Mutating a nanobody against a Bacteroidota HMA domain-containing protein

The binder covers a largely acidic surface on an HMA domain-containing protein from Bacteroidota. The patch takes in a loop rich in aspartate and glutamate, neighbouring strands, and the end of the chain. The binder is a nanobody (VHH) of 124 residues, numbered sequentially along the chain, as is the target. Structures and binding effects alike are computed, so they are plausible estimates and not measurements.

Target sequence: MIEVFKTNVREASASIILVQKLLEHYPKSRISFDLEDCDRILRIEQKDVCPKKVSSVLAELGYFCEVLED

Starting nanobody: QVQLQESGGGLVQAGGSLRLSCAASGRTSSIYVMGWFRQAPGKEREFVAAIRLLRGSTYDADSVKGRFAISRDNAKNTVYLQMNSLKPEDTAVYYCAASKKYRLSRREEDYNYWGQGTQVTVSS

This is the structural model for those sequences.
């Protein structure tokens, strides 16, 4: 299962830090940002991803995210 | 592969509206994003709008924001560009494009498939 989030992350250095922090919560997942996407998307490939937990992790570093629904 | 066919272009007076359609056929399950580009005489082709086919999120170029809206009908494998409050500077050949990448992109190089284009002419 893949969850996709719109974000306001602009810098690659920030995305690397955020992936590391998200891996603390989802250690077996594949997590990536695409900063060239118009929505600067974050992808998390795992079951039972909690959007509120993901938002909390990004918010701790001052970033926004919003789940992209089907 | 994927084939794209635009329709709905034509001549319209300034302030008018027009709706473009782009029907995708072939291996349509391989594409994730569709969009519209346009090229006016003597200008480079520019991005207009794009949509994620599965998620539905969109992105519009600043020059058309608030006037144009991209939408989709996945049952028909078709995207639409609703163009309102048309201006003479919107006159161009409009191209439909599709991408095999998840990326919602403004850049031509991210799009794999292109239509032949449809002319839109806005008279004053």
């Amino acid at each position: 299962m893949i969850e996709v989030f719109k974000t306001n992350v602009r810098e690659a250095s920030a995305s690397i830090i955020l992936v590391q922090k998200l891996l603390e919560h989802y250690p077996k997942s594949r997590i990536s940002f695409d900063l060239e996407d118009c929505d600067r998307i974050l992808r998390i490939e795992q079951k039972d991803v909690c959007p509120k937990k993901v938002s909390s992790v990004l918010a701790e570093l001052g970033y926004f995210c919003e789940v992209l629904e089907d | 592969q994927v084939q794209l066919q635009e329709s709905g272009g034509g001549l319209v007076q300034a302030g008018g509206s027009l709706r473009l359609s782009c029907a995708a056929s072939g291996r349509t399950s391989s594409i994730y994003v569709m969009g519209w580009f346009r090229q006016a005489p003597g200008k480079e082709r520019e991005f207009v709008a794009a949509i994620r086919l599965l998620r539905g999120s969109t992105y519009d170029a600043d020059s058309v924001k608030g006037r144009f809206a991209i939408s989709r009908d996945n049952a028909k494998n078709t995207v639409y560009l609703q163009m309102n409050s048309l201006k003479p500077e919107d006159t161009a050949v409009y191209y439909c494009a599709a991408s095999k990448k998840y990326r919602l992109s403004r850049r031509e190089e991210d799009y794999n498939y292109w239509g032949q284009g449809t002319q839109v002419t806005v008279s004053s």

At the start, the nanobody's CDR2 loop forms salt bridges from R52 to target D37 and D39 and from R55 to target D70, while Y59 rests on target C38. In CDR3, Y102 meets target R43, R103 pairs with target D34, R107 pairs with target E36, and L104 and R106 lie against target C38. Each trial makes one nanobody mutation in the parent sequence, meaning the best design so far.

Q: Is R55Y likely to hurt the interaction with the target?

A: No, it should actually help. In CDR2, R55 forms a salt bridge with target D70, hydrogen bonds to the backbone of target I2 and L68, and leans on V4 and L68. Tyrosine gives up the polar bonds and lies against target V4, L68 and E69. A broad ring may suit this partly hydrophobic spot better than a flexible charged chain. R55Y joins the parent sequence.

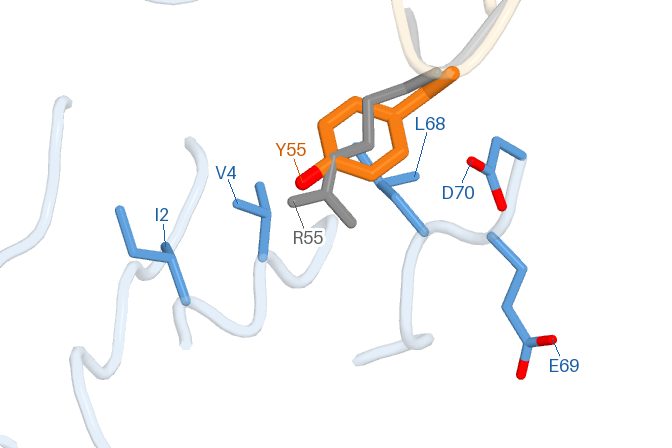
R55Y near target I2, V4, L68, E69 and D70, with the old side chain gray, the new one orange and target residues blue. In every panel, a dashed line is a polar contact in that particular model; the discussion ignores those that don't recur across predictions.

Q: Does S29F compromise binding relative to the parent sequence?

A: Yes, it is predicted to, and it is dropped. Neither serine nor phenylalanine at this CDR1 position keeps a steady hold on the target, so the contacts do not explain the loss.

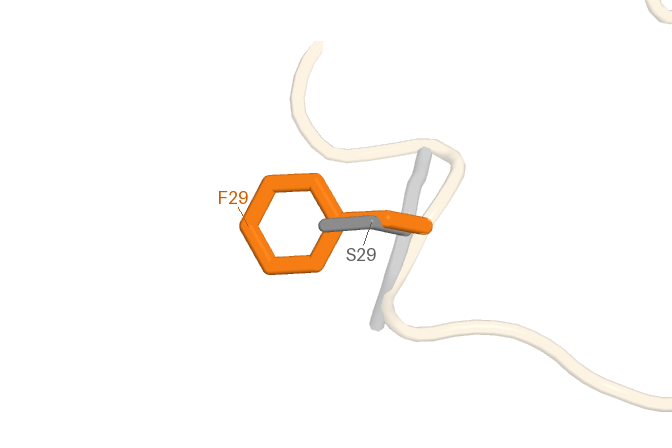
S29F, with no target residue close enough to draw.

Q: Does the L104G variant gain or lose affinity for the target?

A: It loses a great deal of predicted affinity. In CDR3, L104 hydrogen bonds through its backbone to target D37 and to the backbone of C38, and it also presses against C38. With glycine, the nanobody has no reliable placement on the target. Glycine could make the same backbone bonds, so leucine's side chain probably helps hold them in position.

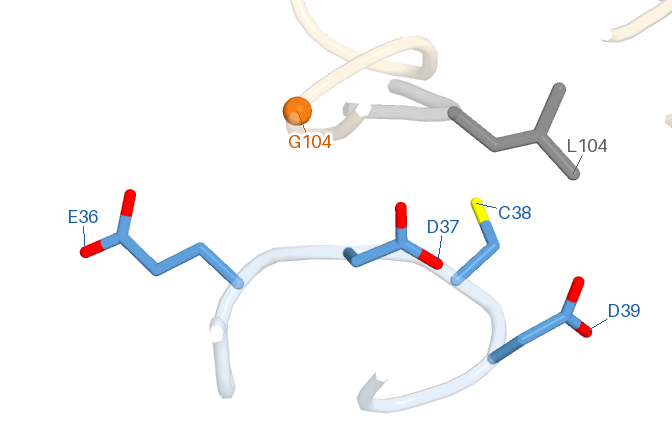
L104G laid onto the earlier design's pose, near target E36, D37, C38 and D39.

Q: Is binding better after Y55G, or not?

A: Not better: it is predicted to be far worse. Glycine removes the ring that covers target V4, L68 and E69, and the modelled complex becomes uncertain. This suggests that position 55 needs a substantial side chain to reach the target.

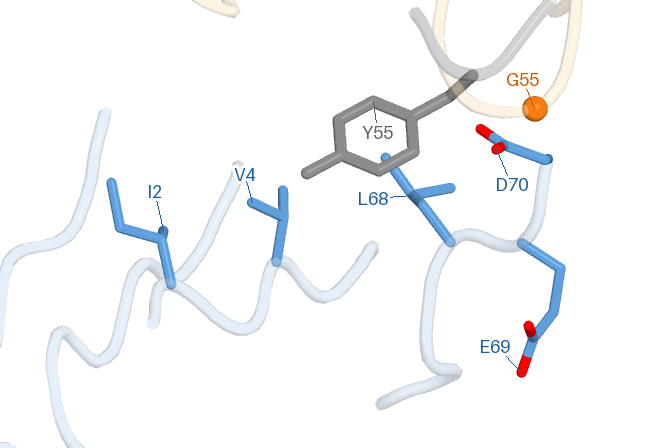
Y55G near target I2, V4, L68, E69 and D70.

Q: Could L104N hurt the interaction?

A: Yes, it likely hurts it badly. Asparagine is close to leucine in size, but puts a polar amide where hydrocarbon meets target C38, and no dependable binding arrangement emerges. Size alone seems insufficient here.

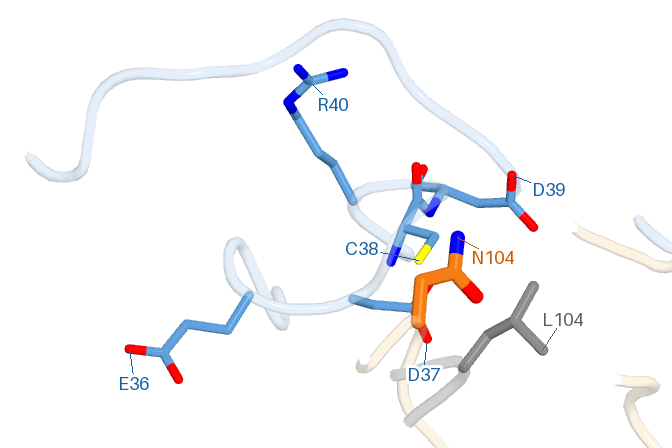
L104N laid onto the earlier design's pose, near target E36, D37, C38, D39 and R40.

Q: Does S105D weaken binding compared with the parent sequence?

A: Yes, severely, according to the prediction. S105 in CDR3 only grazes target C38, yet with aspartate the model cannot settle on a complex. That faint contact explains little. Aspartate may crowd a tight spot, and its charge is probably unwelcome near target E36.

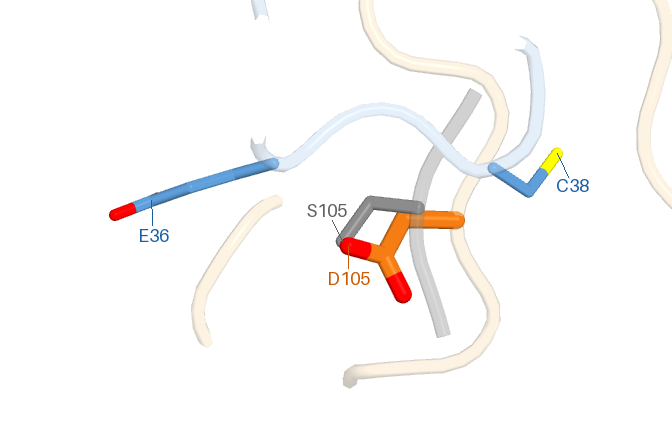
S105D near target E36 and C38.

Q: Does R103N raise or lower affinity?

A: It lowers the expected affinity sharply. In the parent sequence, R103 of CDR3 lies along target D34, E36 and D37, forming salt bridges with D34 and E36. Asparagine is shorter and neutral, and the variant's position on the target is unclear. The acidic loop appears to need arginine's charge, its reach, or both.

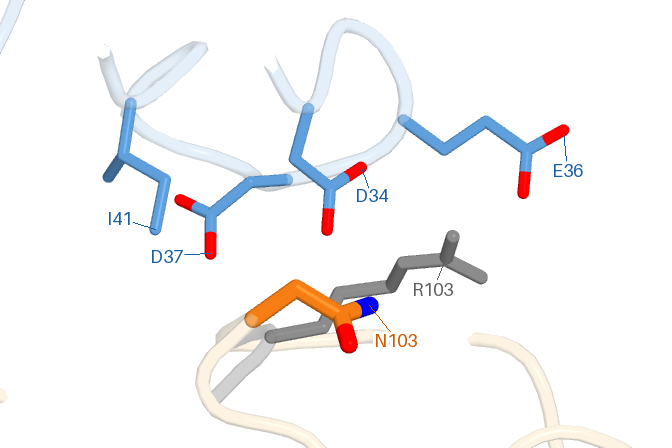
R103N near target D34, E36, D37 and I41.

Q: Is binding better with L104H?

A: No, the computed binding is much worse. Histidine offers bulk, but as a flat, polar ring, and leucine's grip on target D37 and C38 gives way to an uncertain fit. As with glycine and asparagine, the likely problem is the loss of a branched, nonpolar side chain.

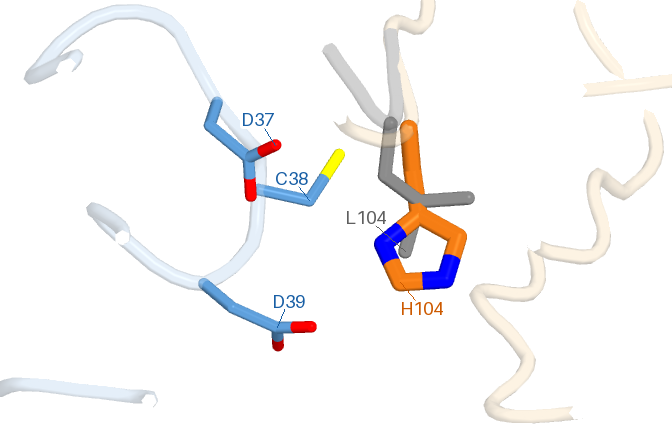
L104H laid onto the earlier design's pose, near target D37, C38 and D39.

Q: Is Y102R likely to harm the interaction?

A: Yes, it is expected to do great harm. Y102 in CDR3 rests against target R43, and the arginine variant yields no trustworthy complex. Repulsion from R43 and loss of the aromatic ring are both plausible causes. Even a largely acidic surface has places where positive charge fits poorly.

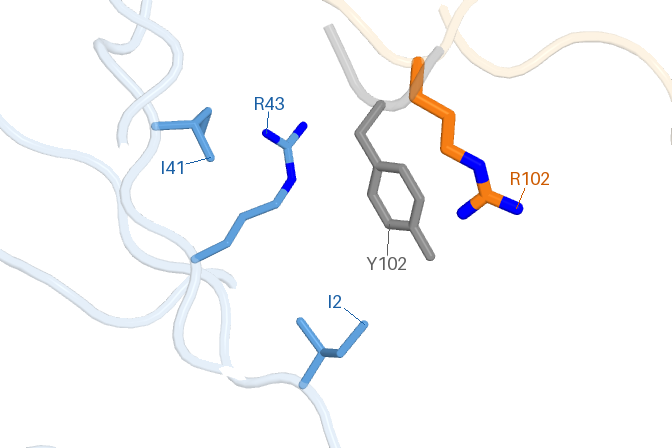
Y102R near target I2, I41 and R43.

Q: Does S105M compromise binding?

A: Yes, the predicted loss is large. Methionine replaces serine's glancing contact with target C38, and the nanobody is left without a clear placement. Since both charged aspartate and nonpolar methionine fare badly, limited room or the shape of CDR3 may matter more than charge.

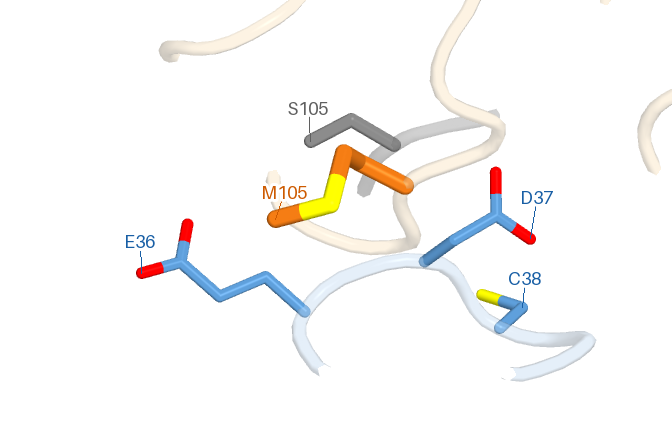
S105M near target E36, D37 and C38.

Q: Does the Y59K variant gain or lose affinity?

A: It loses heavily in the model. Y59 in CDR2 lies against target C38, whereas the lysine variant finds no convincing fit. Lysine might seem well matched to nearby target D37, but the ring's contact with the cysteine is apparently worth more than an added charge.

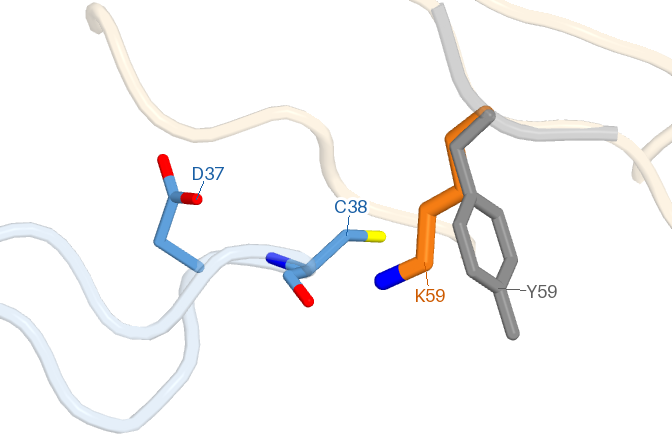
Y59K laid onto the earlier design's pose, near target D37 and C38.

Q: Is binding better after R103H, or not?

A: It is not, and is predicted to be far worse. Histidine is shorter than arginine and mostly uncharged at neutral pH, making it a poor substitute in the salt bridges to target D34 and E36. The complex becomes uncertain, as with asparagine, again pointing to a need for a long, positive side chain.

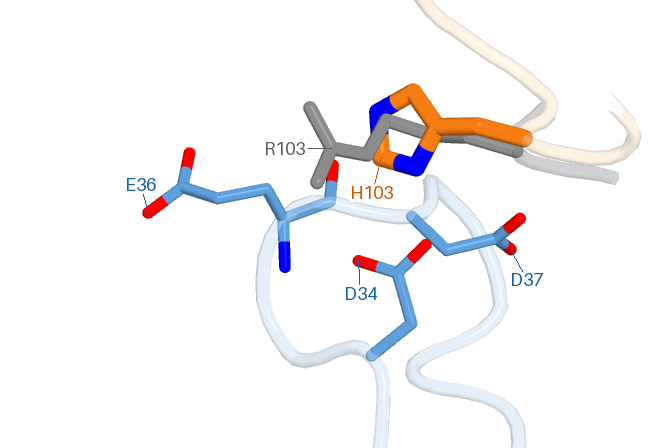
R103H near target D34, E36 and D37.

Q: Would L54S hurt the interaction?

A: Yes, it likely does. Leucine and serine at this CDR2 position both just brush target D70, but with serine the neighbouring Y55 loses its contact with target V4. Leucine may therefore act indirectly, supporting the loop that presents the tyrosine.

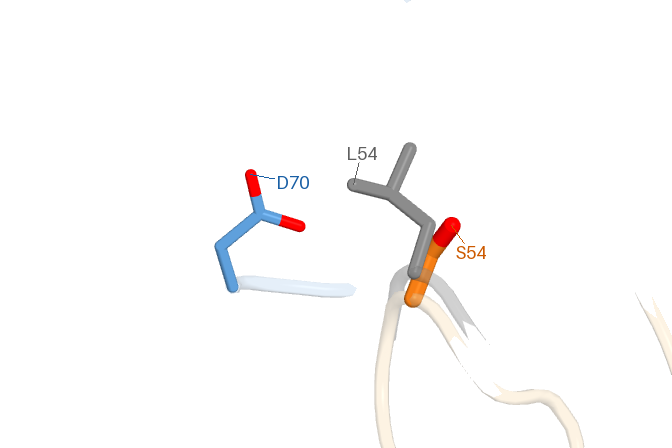
L54S near target D70.

Q: Does Y55M set binding back relative to the parent sequence?

A: Yes, by a wide margin in the prediction. Methionine is hydrophobic, yet when it replaces the ring on target V4, L68 and E69, no reliable arrangement remains. Tyrosine and the original arginine both end in a flat group that can hydrogen bond, while methionine and glycine do not, so shape may count here.

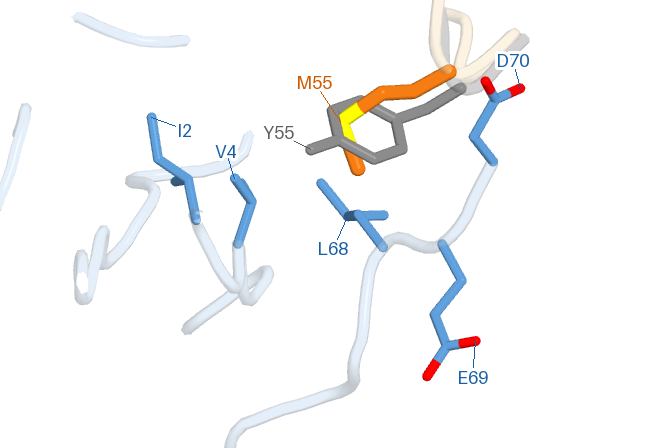
Y55M near target I2, V4, L68, E69 and D70.

Q: Does the Y102F variant gain or lose affinity?

A: It gains predicted affinity. Y102 rests on target R43, whereas phenylalanine settles against target V4 and I41. Without the hydroxyl, the ring can probably nestle among these nonpolar strand residues at less cost, a fit that charged arginine could hardly match. Y102F joins R55Y in the parent sequence.

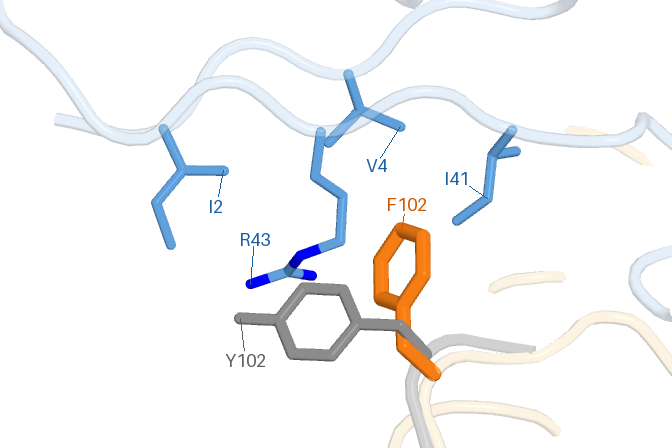
Y102F near target I2, V4, I41 and R43.

Q: Does binding improve with S57R?

A: No, it is expected to be much worse. S57 in CDR2 makes only light contact with target D39 and L68. Arginine gains a salt bridge to D39 and leans on L68, but also brings its charge close to target K6. Repulsion from that lysine, perhaps with crowding, seems to outweigh the new contacts.

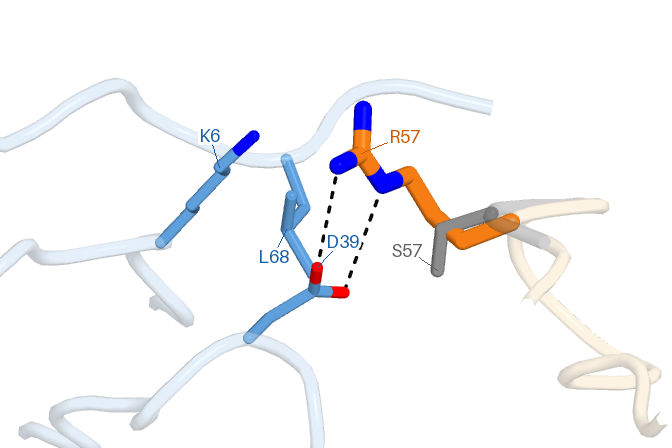
S57R near target K6, D39 and L68.

Q: Is Y32Q likely to hurt the interaction?

A: No, it should help. Neither residue at this CDR1 position touches the target consistently. Elsewhere, the nanobody's R52 gains contact with target I41, while R103 stops lying against target D34. A small rearrangement of the binding loops is plausible, though these shifts do not clearly explain the gain. Y32Q is carried forward with R55Y and Y102F.

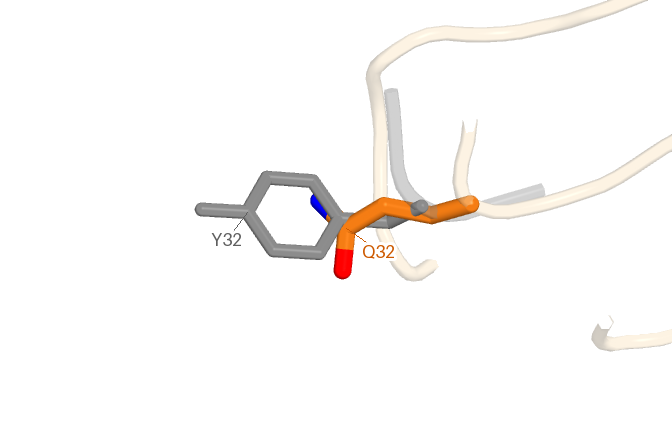
Y32Q, with no target residue close enough to draw.

Q: Does L104E compromise binding?

A: Yes, the modelled binding is far poorer. Glutamate puts a negative charge where leucine meets target C38, between the acidic D37 and D39, and the nanobody's placement becomes doubtful. Repulsion probably adds to the loss of nonpolar contact shared by every replacement tried here.

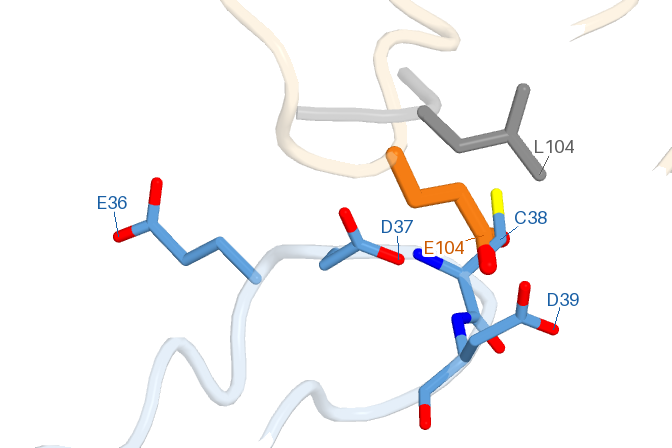
L104E laid onto the earlier design's pose, near target E36, D37, C38 and D39.

Q: Does the F102Y variant gain or lose affinity?

A: It suffers a large predicted loss. Restoring the hydroxyl trades phenylalanine's contact with target V4 and I41 for an uncertain complex, consistent with a preference for a nonpolar ring. Tyrosine was tolerated here while the nanobody still had Y32, so the benefit of Y32Q appears to depend on F102. The parent sequence keeps phenylalanine.

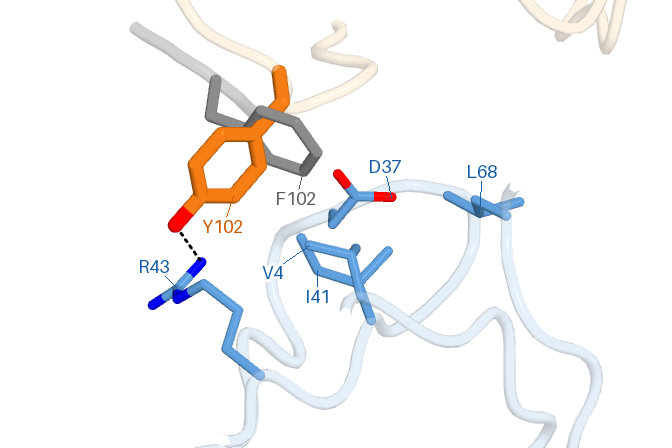
F102Y near target V4, D37, I41, R43 and L68.

The best design overall is Y32Q+R55Y+Y102F. It is predicted to bind far better than the starting nanobody, and its interface is modelled with confidence.

Final nanobody: QVQLQESGGGLVQAGGSLRLSCAASGRTSSIQVMGWFRQAPGKEREFVAAIRLLYGSTYDADSVKGRFAISRDNAKNTVYLQMNSLKPEDTAVYYCAASKKFRLSRREEDYNYWGQGTQVTVSS

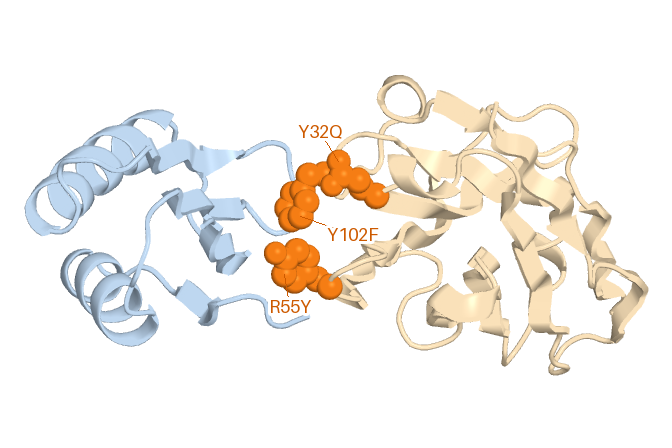
The whole final complex, with the target pale blue, the binder pale orange and the side chains that differ from the start as orange spheres.

The predictions favor a binder that meets the target's acidic loop with long, positive side chains. The nanobody's R103 pairs with target D34 and E36, R52 with D37 and D39, and R107 with E36, though only R103 is tested by mutation. Within that loop, target C38 calls for nonpolar contact from the nanobody's L104 and Y59, with R106 alongside. Leucine at 104 also bonds through its backbone to the loop, and outperforms every replacement tried.

Beside the loop, the predictions favor aromatic rings: phenylalanine at binder position 102 against target V4 and I41, and tyrosine at 55, which in the final design lies along target L68, E69 and D70. They also favor keeping leucine at 54 and small serines at 57 and 105, with glutamine at 32 when F102 is present.

They weigh against positive charge near target K6 or R43, acidic residues facing the acidic loop, lysine at binder position 59, phenylalanine at 29, and glycine or methionine at 55. A new salt bridge appears worthwhile only when the surrounding residues suit it too.